Target, a DUF4258 domain-containing protein from Brevundimonas sp. (possibly one domain of it): MARGQGPWTPAQATQHINSCAKRDDLQLSWTHHATERMRERGLVMSDLLYLLKTGFVHDEAEASTREGFFKYRVEGTTPNSNRRAVRVVVIPDPKSSGMKLVTIMWRDER
Starting binder, a nanobody of 114 residues: QVQLQESGGGLVQAGGSLRLSCAASGSIKGIKYMGWYRQAPGKQREFVAISLIISDNYAGSVKGRFTISRDNAKNTVYLQMNSLEPEDTAVYYCNVGPRDGDYWGQGTQVTVSA

A model of the two together, with the target as the first chain:
């Protein structure tokens, strides 16, 4: 699945994240910040799961505060986004199906 | 198609407990998540808890007080709500997802009096 600890190219990150999101053993964690951002935008769990399964990483990885872990921006539209593109920032675990949601936003917001 | 039947709401005094149930029926093959949202009057609907196949997640405001569980044989999700506070007053909605979209219950009223 993943080719190592990272940082991954956008294509490698897309493949890893999409594959993990489809698994029955998917483990998600998220911050209170992330849940507030979803509520403010009218987005629900199905939007998040859809985005992780079908979205794309276009940008280079960003370092996280934890060595060996990287942030990736996954982007796409979702069932409740009214055709507006959504961006989620995630930190995947390269050795499992686990992912931590850092935040979520509209792609076109600052 | 998925049909959802919620139950277990009602009026309770602060500090009390309630247990919500939501039974799913119909085309339920491959349900990946079952969970709960709530909406108080004049507020946006907010996340409460969700059960994925092997993990559970909670909103910060209910963590430690609410417990989600599933009975996969009955395709039923439960929300045990302890130490209820007036701020928990809301209509609680069951939310269930197979892969393609949202299925929502009609809602059950929970009212917590001081």
């Amino acid at each position: 699945m993943a080719r190592g600890q990272g940082p991954w190219t956008p294509a490698q990150a897309t493949q890893h994240i999409n594959s993990c999101a489809k698994r029955d053993d998917l483990q998600l964690s998220w911050t209170h910040h992330a849940t507030e951002r979803m509520r403010e935008r009218g987005l629900v769990m199905s939007d998040l799961l859809y985005l992780l399964k079908t979205g794309f990483v276009h940008d280079e990885a960003e370092a996280s505060t934890r060595e060996g872990f990287f942030k990736y921006r996954v982007e796409g539209t979702t069932p409740n986004s009214n055709r507006r593109a959504v961006r989620v920032v995630v930190i995947p675990d390269p050795k499992s199906s686990g992912m931590k949601l850092v935040t979520i936003m509209w792609r076109d917001e600052r | 198609q998925v049909q959802l039947q919620e139950s277990g709401g009602g009026l309770v005094q602060a500090g009390g407990s309630l247990r919500l149930s939501c039974a799913a029926s119909g085309s339920i093959k491959g349900i990946k998540y079952m969970g709960w949202y709530r909406q108080a009057p004049g507020k946006q609907r907010e996340f409460v808890a969700i059960s994925l196949i092997i993990s559970d997640n909670y909103a910060g405001s209910v963590k430690g007080r609410f417990t989600i569980s599933r009975d996969n044989a009955k395709n039923t999700v439960y929300l045990q709500m302890n130490s209820l506070e007036p701020e928990d007053t809301a209509v609680y909605y069951c939310n269930v997802g197979p892969r393609d979209g949202d299925y929502w219950g009609q809602g059950t009223q929970v009212t917590v009096s001081a």

Where does the nanobody sit? It covers a loop and strand of the target running from R23 to W30, plus the helices that carry R39, M45, S46, L49 and K53. This surface is mixed. D24 and D25 are acidic, R23, R39 and K53 are basic, and L28, W30, M45 and L49 offer greasy contacts. On the binder, CDR2 lies along the loop and strand, while CDR1 and CDR3 reach the backbone of R23 and the side chain of S46. Residues are numbered sequentially along each chain.

Every structure and every outcome here is computed, with binding effects predicted from modelled interfaces and nothing measured. Each design changes two binder residues of the template, the best design so far. Mutations are carried forward only when the design is predicted to beat it.

## I53V and R99D

If it isn't too much trouble, could you let me know whether I53V in CDR2, together with R99D in CDR3, is likely to hurt the interaction with the target?

Result: No, predicted binding probably stays about the same, and the template is unchanged. Binder I53 packs on target D24, and V53 still does. R99 only grazes target K53, whereas D99 makes a hydrogen bond to it through its own backbone. Valine is nearly as greasy as isoleucine and only slightly smaller, which may be why little changes at 53.

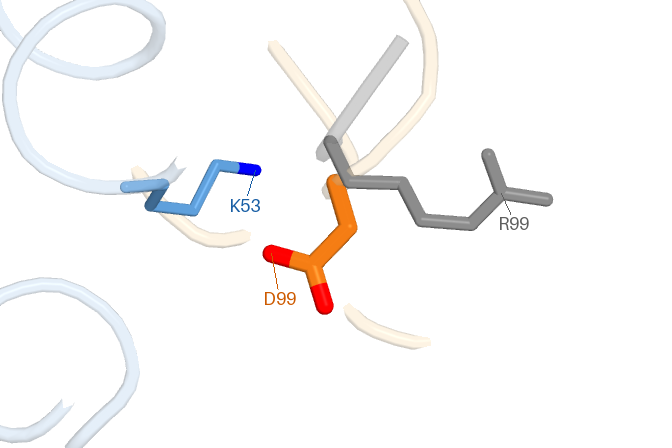
Close-up of R99D, with the old side chain gray, the new one orange and target K53 blue. Here and below, any dashes link polar atoms that lie close in one sampled model; the text follows the consensus of the predictions, so the two can differ.

## R99K and D102I

Is it true that R99K and D102I, both in CDR3, would leave binding to the target unaffected?

Result: No, binding is predicted to drop sharply, so neither mutation is kept. In the template, D102 hydrogen-bonds to target S46 and N80, while R99 has only a marginal contact with K53. The new pair yields no reliable model of the interface. Isoleucine's side chain cannot hydrogen-bond, so D102I is the likelier culprit, though the two changes are not separated.

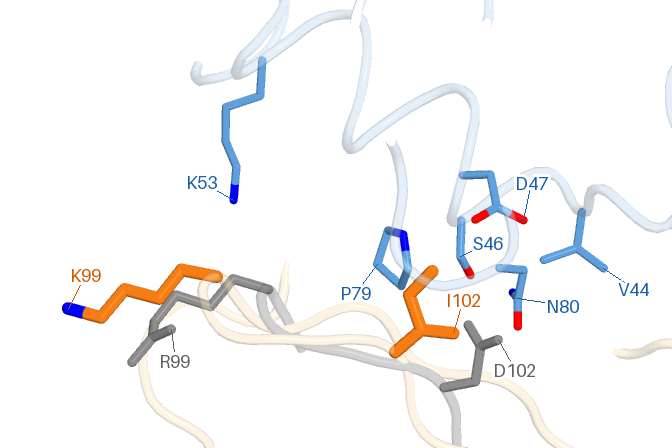
Close-up of D102I and R99K near target V44, S46, D47, K53, P79 and N80.

## K32V and N57G

Evaluate K32V in CDR1 with N57G in CDR2: better binder, worse binder, or equivalent?

Result: Worse binder, by a large predicted margin; the template stays. K32 hydrogen-bonds to the backbone of target R23. N57 does the same to the backbone of L28 and also packs on W30. The variant has no trustworthy pose. Valine cannot replace the lysine's hydrogen bond and glycine has no side chain to offer, so both changes plausibly contribute.

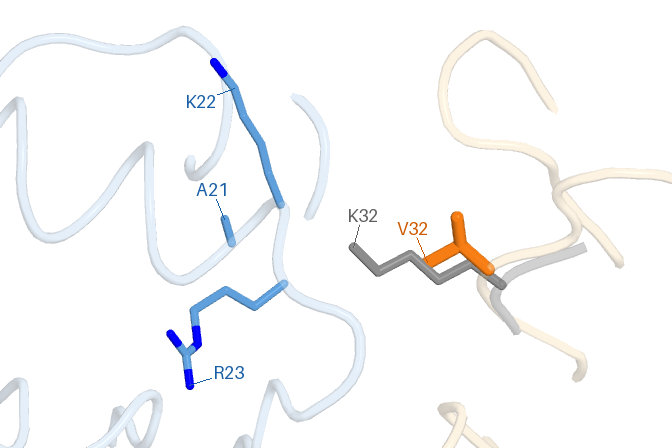
Close-up of K32V near target A21, K22 and R23.

## I54T and S55D

Should I54T and S55D, neighbors in CDR2, go into the affinity-maturation round?

Result: No; together they seem to undermine predicted binding badly, and neither is carried forward. I54 packs on target D25 and Q27, and S55 sits lightly against L26 and Q27. No dependable pose is found for the variant. A larger, charged side chain in place of the small serine may be poorly accommodated, but the share due to I54T is unknown.

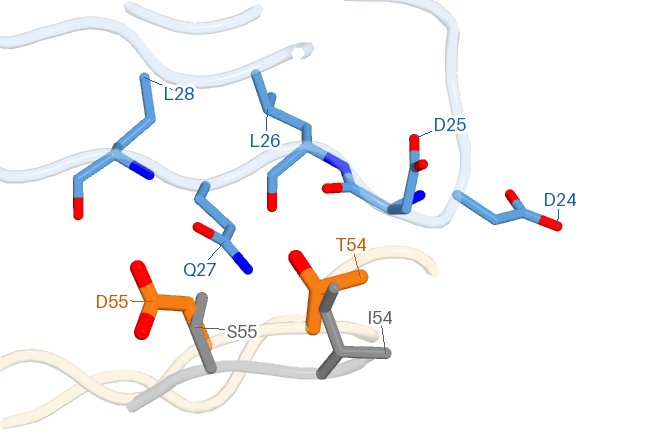
I54T and S55D laid onto the earlier design's pose, near target D24, D25, L26, Q27 and L28.

## L52R and D102N

True or false: compared with the running best, L52R in CDR2 plus D102N in CDR3 changes binding to the target very little.

Result: False; predicted binding deteriorates greatly, and the template holds. L52 packs on target L28, a contact between two greasy side chains, and D102 hydrogen-bonds to S46 and N80. The variant's placement cannot be modelled reliably. Arginine puts a charge where a greasy residue sat, and asparagine removes the aspartate's charge. Either could matter.

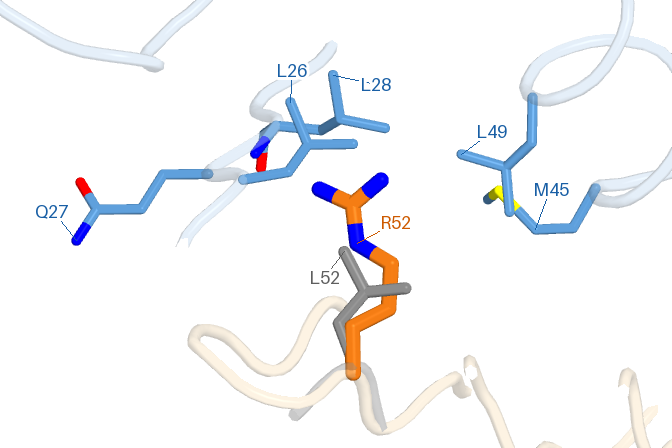
L52R laid onto the earlier design's pose, near target L26, Q27, L28, M45 and L49.

## Y33F and I53K

If it isn't too much trouble, could you let me know whether Y33F in CDR1, combined with I53K in CDR2, is likely to hurt the interaction with the target?

Result: No, it should actually help, according to the prediction, and both mutations enter the template. Y33 packs on target S46 and L49; F33 keeps those contacts and adds M45. Binder K53 still packs on target D24 and now forms a salt bridge with it. Opposite charges at 53 and a greasier ring at 33 both suit their surroundings, but the gain belongs to the pair.

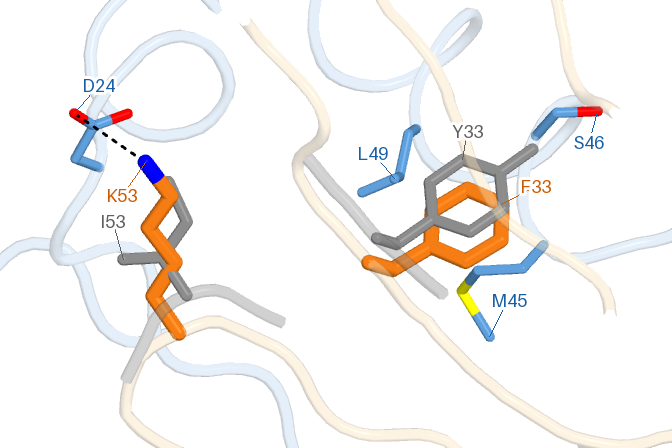
Close-up of Y33F and I53K near target D24, M45, S46 and L49.

## S55K and N57S

Is it true that S55K and N57S, both in CDR2, would leave binding to the target unaffected?

Result: No, binding is predicted to drop a great deal, and the template is retained. S55 packs on target Q27, but K55 only skims L28 and S29. S57 still packs on W30, yet loses the hydrogen bond that N57 makes to the backbone of L28. Nearby, binder L52 also loses its packing on L28. Lysine is much bulkier than serine, which may disturb this stretch.

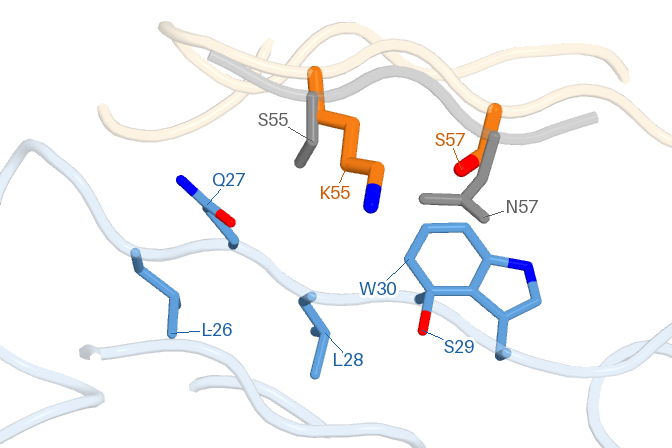
Close-up of N57S and S55K near target L26, Q27, L28, S29 and W30.

## S55D and P98K

Evaluate S55D in CDR2 with P98K in CDR3: better binder, worse binder, or equivalent?

Result: Worse binder, with a large predicted loss; nothing is carried forward. S55 packs on target Q27, and P98 lies at the edge of L49 and K53. The variant again has no reliable pose. K98 would bring a positive charge towards the target's own lysine, a plausible drawback. S55D has now failed with two different partners, which strengthens the case against it without proving it.

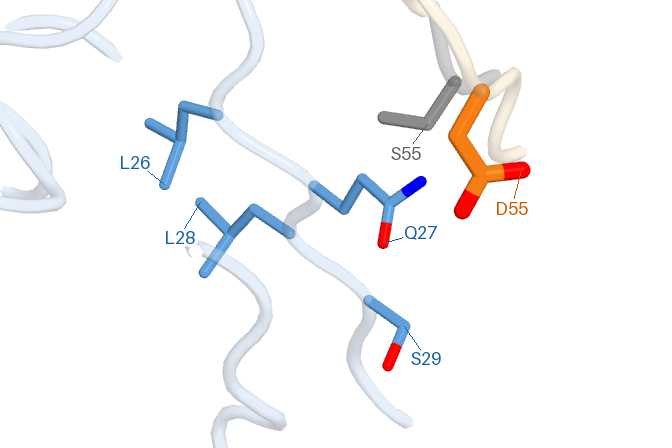
Close-up of S55D near target L26, Q27, L28 and S29.

## I54A and N57M

Should I54A and N57M, both in CDR2, go into the affinity-maturation round?

Result: Yes; the pair seems to boost predicted binding, and both join the template. N57 hydrogen-bonds to the backbone of target L28 and packs on W30. M57 gives up that bond but packs on L28, S29, W30 and M45. A54 keeps contact with D25, and its backbone hydrogen-bonds to Q27. Methionine's long, greasy side chain suits this patch, though the model cannot say how much I54A adds.

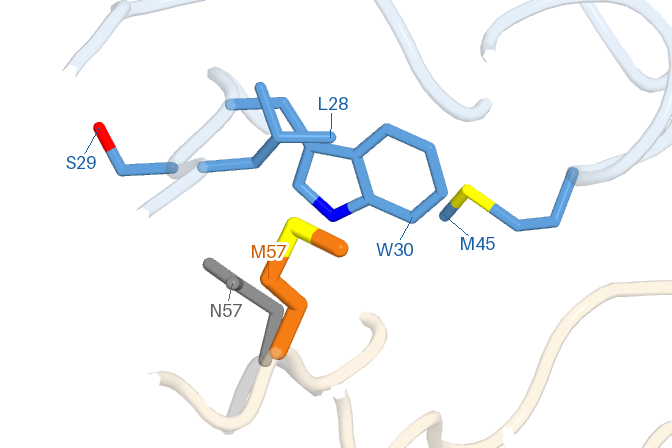
Close-up of N57M near target L28, S29, W30 and M45.

## M57R and Y58T

True or false: compared with the running best, M57R and Y58T in CDR2 change binding to the target very little.

Result: False; predicted binding deteriorates, and the template stands. M57 packs on target L28, S29, W30 and M45. R57 keeps only S29 and W30, adding a hydrogen bond to the backbone of W30. Y58 merely brushes W30, and T58 has no steady contact. A charged arginine probably fits the greasy L28 and M45 less well than methionine does.

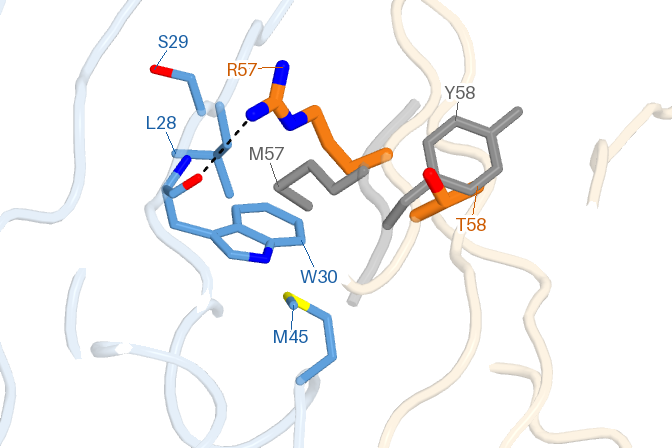
Close-up of M57R and Y58T near target L28, S29, W30 and M45.

## K32R and D56T

If it isn't too much trouble, could you let me know whether K32R in CDR1, paired with D56T in CDR2, is likely to hurt the interaction with the target?

Result: No, it should actually help, on the computed ranking, and both mutations are carried forward. R32 keeps the hydrogen bonds of K32 to the backbone of target A21 and R23, despite lying near the like-charged K53. Residue 56 has no steady contact before or after. Elsewhere, binder D100 gains a salt bridge with target K53. The direct contacts at 32 and 56 do not explain the improvement.

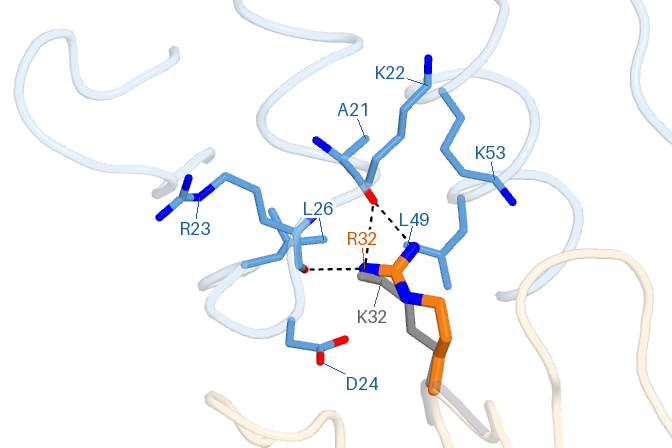
Close-up of K32R near target A21, K22, R23, D24, L26, L49 and K53.

## Y58A and D100V

Is it true that Y58A in CDR2 and D100V in CDR3 would leave binding to the target unaffected?

Result: No, binding is predicted to drop heavily, so the template keeps Y58 and D100. D100 forms a salt bridge with target K53; V100 has no steady contact. Y58 only grazes W30, and A58 loses even that. Valine has no charge to pair with the lysine, a likely part of the loss, but Y58A cannot be ruled out as a contributor.

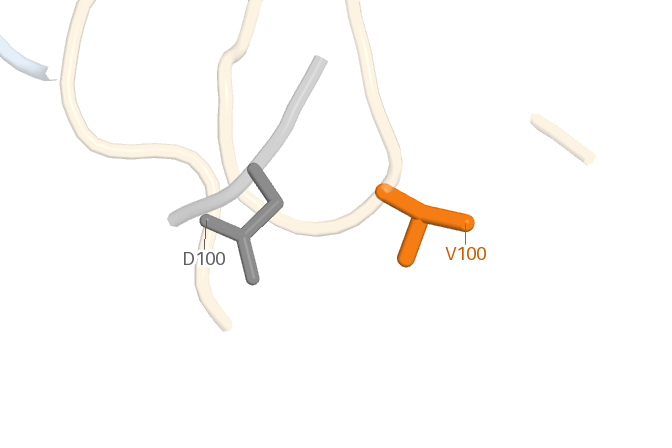
Close-up of D100V, with the old binder laid onto the new pose and no target residue close enough to be drawn.

## M57I and D102H

Evaluate M57I in CDR2 with D102H in CDR3: better binder, worse binder, or equivalent?

Result: Worse binder, by prediction, and neither change is kept. Yet the direct contacts look preserved. I57 packs on target L28, S29 and W30 just as M57 does, and H102 keeps both the hydrogen bond to S46 and the packing on it. In the framework, binder Q44 loses its hydrogen bond to the backbone of R39. These contacts do not settle which mutation is responsible.

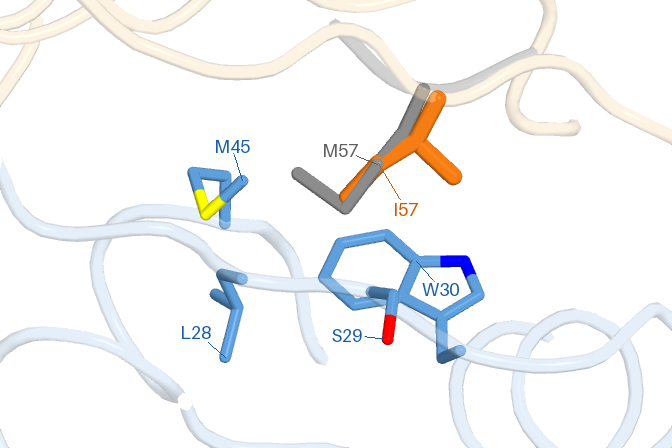
Close-up of M57I near target L28, S29, W30 and M45.

## I50L and D100S

Should I50L in CDR2 and D100S in CDR3 go into the affinity-maturation round?

Result: No; they seem to undermine predicted binding, and the template is unchanged. L50 packs on target M45 much as I50 does. S100, however, has no steady contact, where D100 has its salt bridge with target K53. Serine is polar but uncharged, so losing that charge pairing is a reasonable explanation, with some doubt left over I50L.

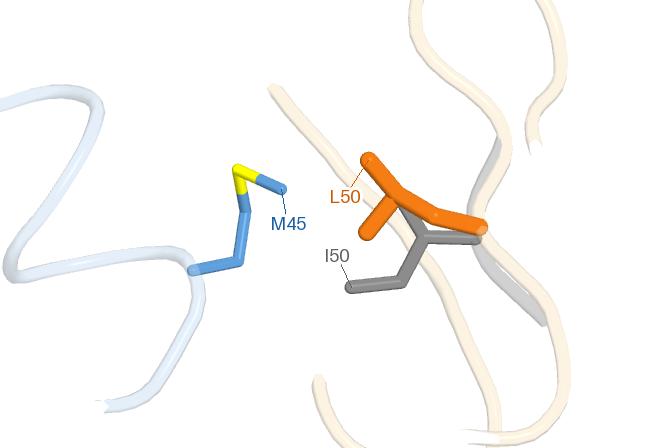
Close-up of I50L near target M45.

## A54V and M57L

True or false: compared with the running best, A54V and M57L, both in CDR2, change binding to the target very little.

Result: True, as far as the prediction goes; the template stays as it is. V54 packs on target D25, as A54 does, and also reaches Q27, while neighboring S55 loses its own packing on Q27. L57 keeps M57's contacts with L28, S29 and W30. Leucine and methionine are both greasy and similar in size, which may explain the easy exchange.

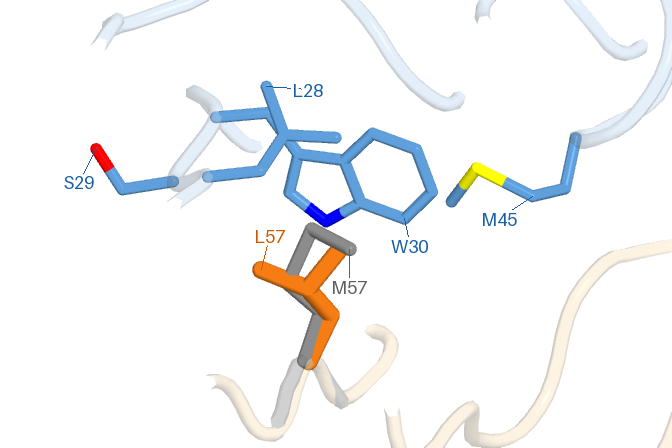
Close-up of M57L near target L28, S29, W30 and M45.

## I50M and M57L

If it isn't too much trouble, could you let me know whether I50M together with M57L, again in CDR2, is likely to hurt the interaction with the target?

Result: No, the interaction probably stays the same in the model, and neither mutation is adopted. M50 still packs on target M45, and L57 still packs on L28, S29 and W30. Each swap trades one greasy side chain for another, consistent with the small effect.

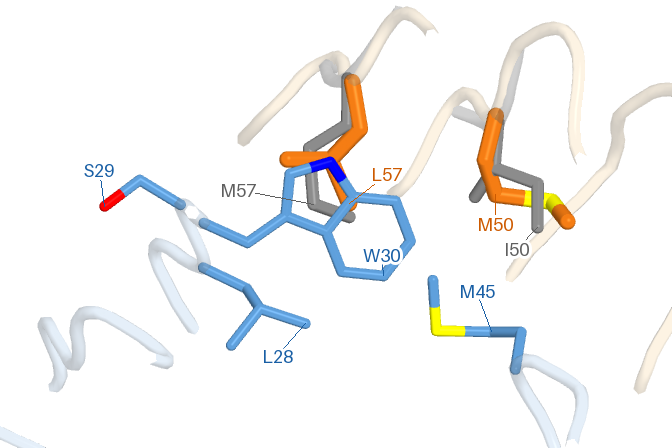
Close-up of M57L and I50M near target L28, S29, W30 and M45.

## D100Y and D102K

Is it true that D100Y and D102K, both in CDR3, would leave binding to the target unaffected?

Result: No, binding is predicted to drop severely, and both aspartates remain. Y100 swaps the salt bridge with target K53 for packing on Y50 and P79. K102 has no steady contact, whereas D102 hydrogen-bonds to S46. The salt bridge between binder K53 and target D24 also disappears. Removing two negative charges near a target lysine probably hurts, though the shares are unclear.

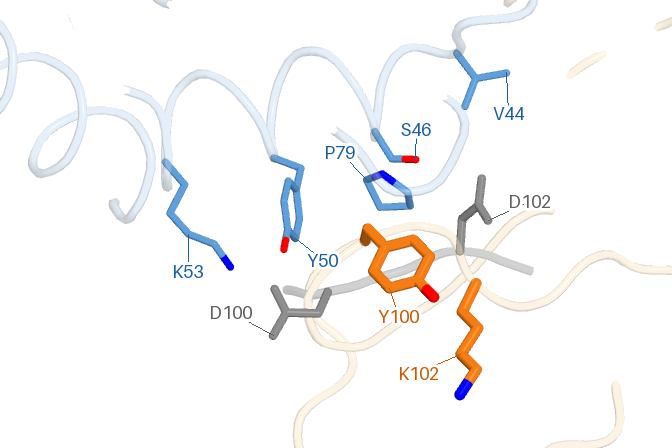
Close-up of D100Y and D102K near target V44, S46, Y50, K53 and P79.

## F33E and L52S

Evaluate F33E in CDR1 with L52S in CDR2: better binder, worse binder, or equivalent?

Result: Worse binder, with a large predicted loss; the template keeps F33 and L52. F33 packs on target M45, S46 and L49, and L52 packs on L26. The variant has no dependable pose. Glutamate brings charge to a largely greasy patch, and serine is smaller and more polar than leucine, so both are plausible causes.

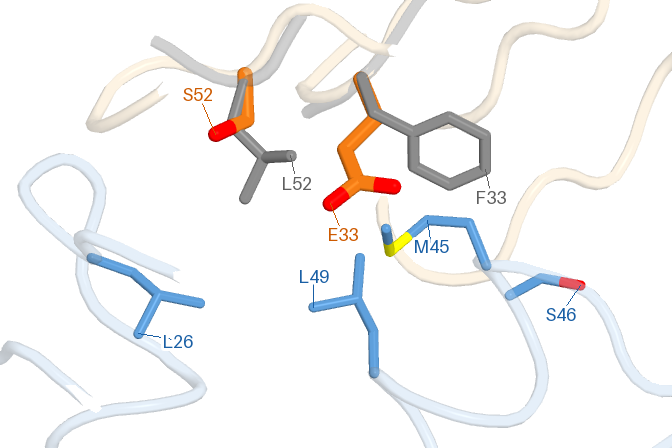
F33E and L52S laid onto the earlier design's pose, near target L26, M45, S46 and L49.

## Where the template ends up

Which design is best overall? It is the one that brought in K32R and D56T, on top of Y33F, I53K, I54A and N57M. It is predicted to bind far better than the start, with a confidently modelled interface.

Final binder: QVQLQESGGGLVQAGGSLRLSCAASGSIKGIRFMGWYRQAPGKQREFVAISLKASTMYAGSVKGRFTISRDNAKNTVYLQMNSLEPEDTAVYYCNVGPRDGDYWGQGTQVTVSA

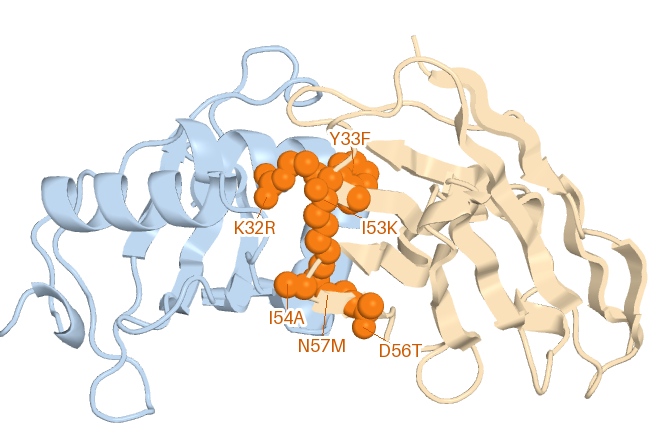
The whole final complex, with the target pale blue, the binder pale orange and the side chains that differ from the start shown as orange spheres.

## What this target wants from a binder

What carries the interface? The predictions favor a greasy center with charges matched around it. At binder position 33, an aromatic residue suits target M45 and L49. At 57, methionine or leucine works against L28 and W30, while arginine, serine and glycine all appear in losing pairs. Position 52 favors leucine, and position 50 appears to accept isoleucine or methionine.

Where does charge help? Lysine at 53 can pair with target D24, and aspartate at 100 with target K53. All three replacements of D100 lose ground, always alongside another change. Aspartate at 102 also looks valuable: isoleucine, asparagine, histidine and lysine all come in weaker designs. At 32, lysine or arginine can hydrogen-bond to the backbone of the target's loop.

What should be avoided? The predictions disfavor aspartate or lysine at 55, where small serine fits, and charge at 33 or 52. Position 54 seems to tolerate alanine or valine. Because mutations were made in pairs, most of these lessons are strong hints, not isolated effects.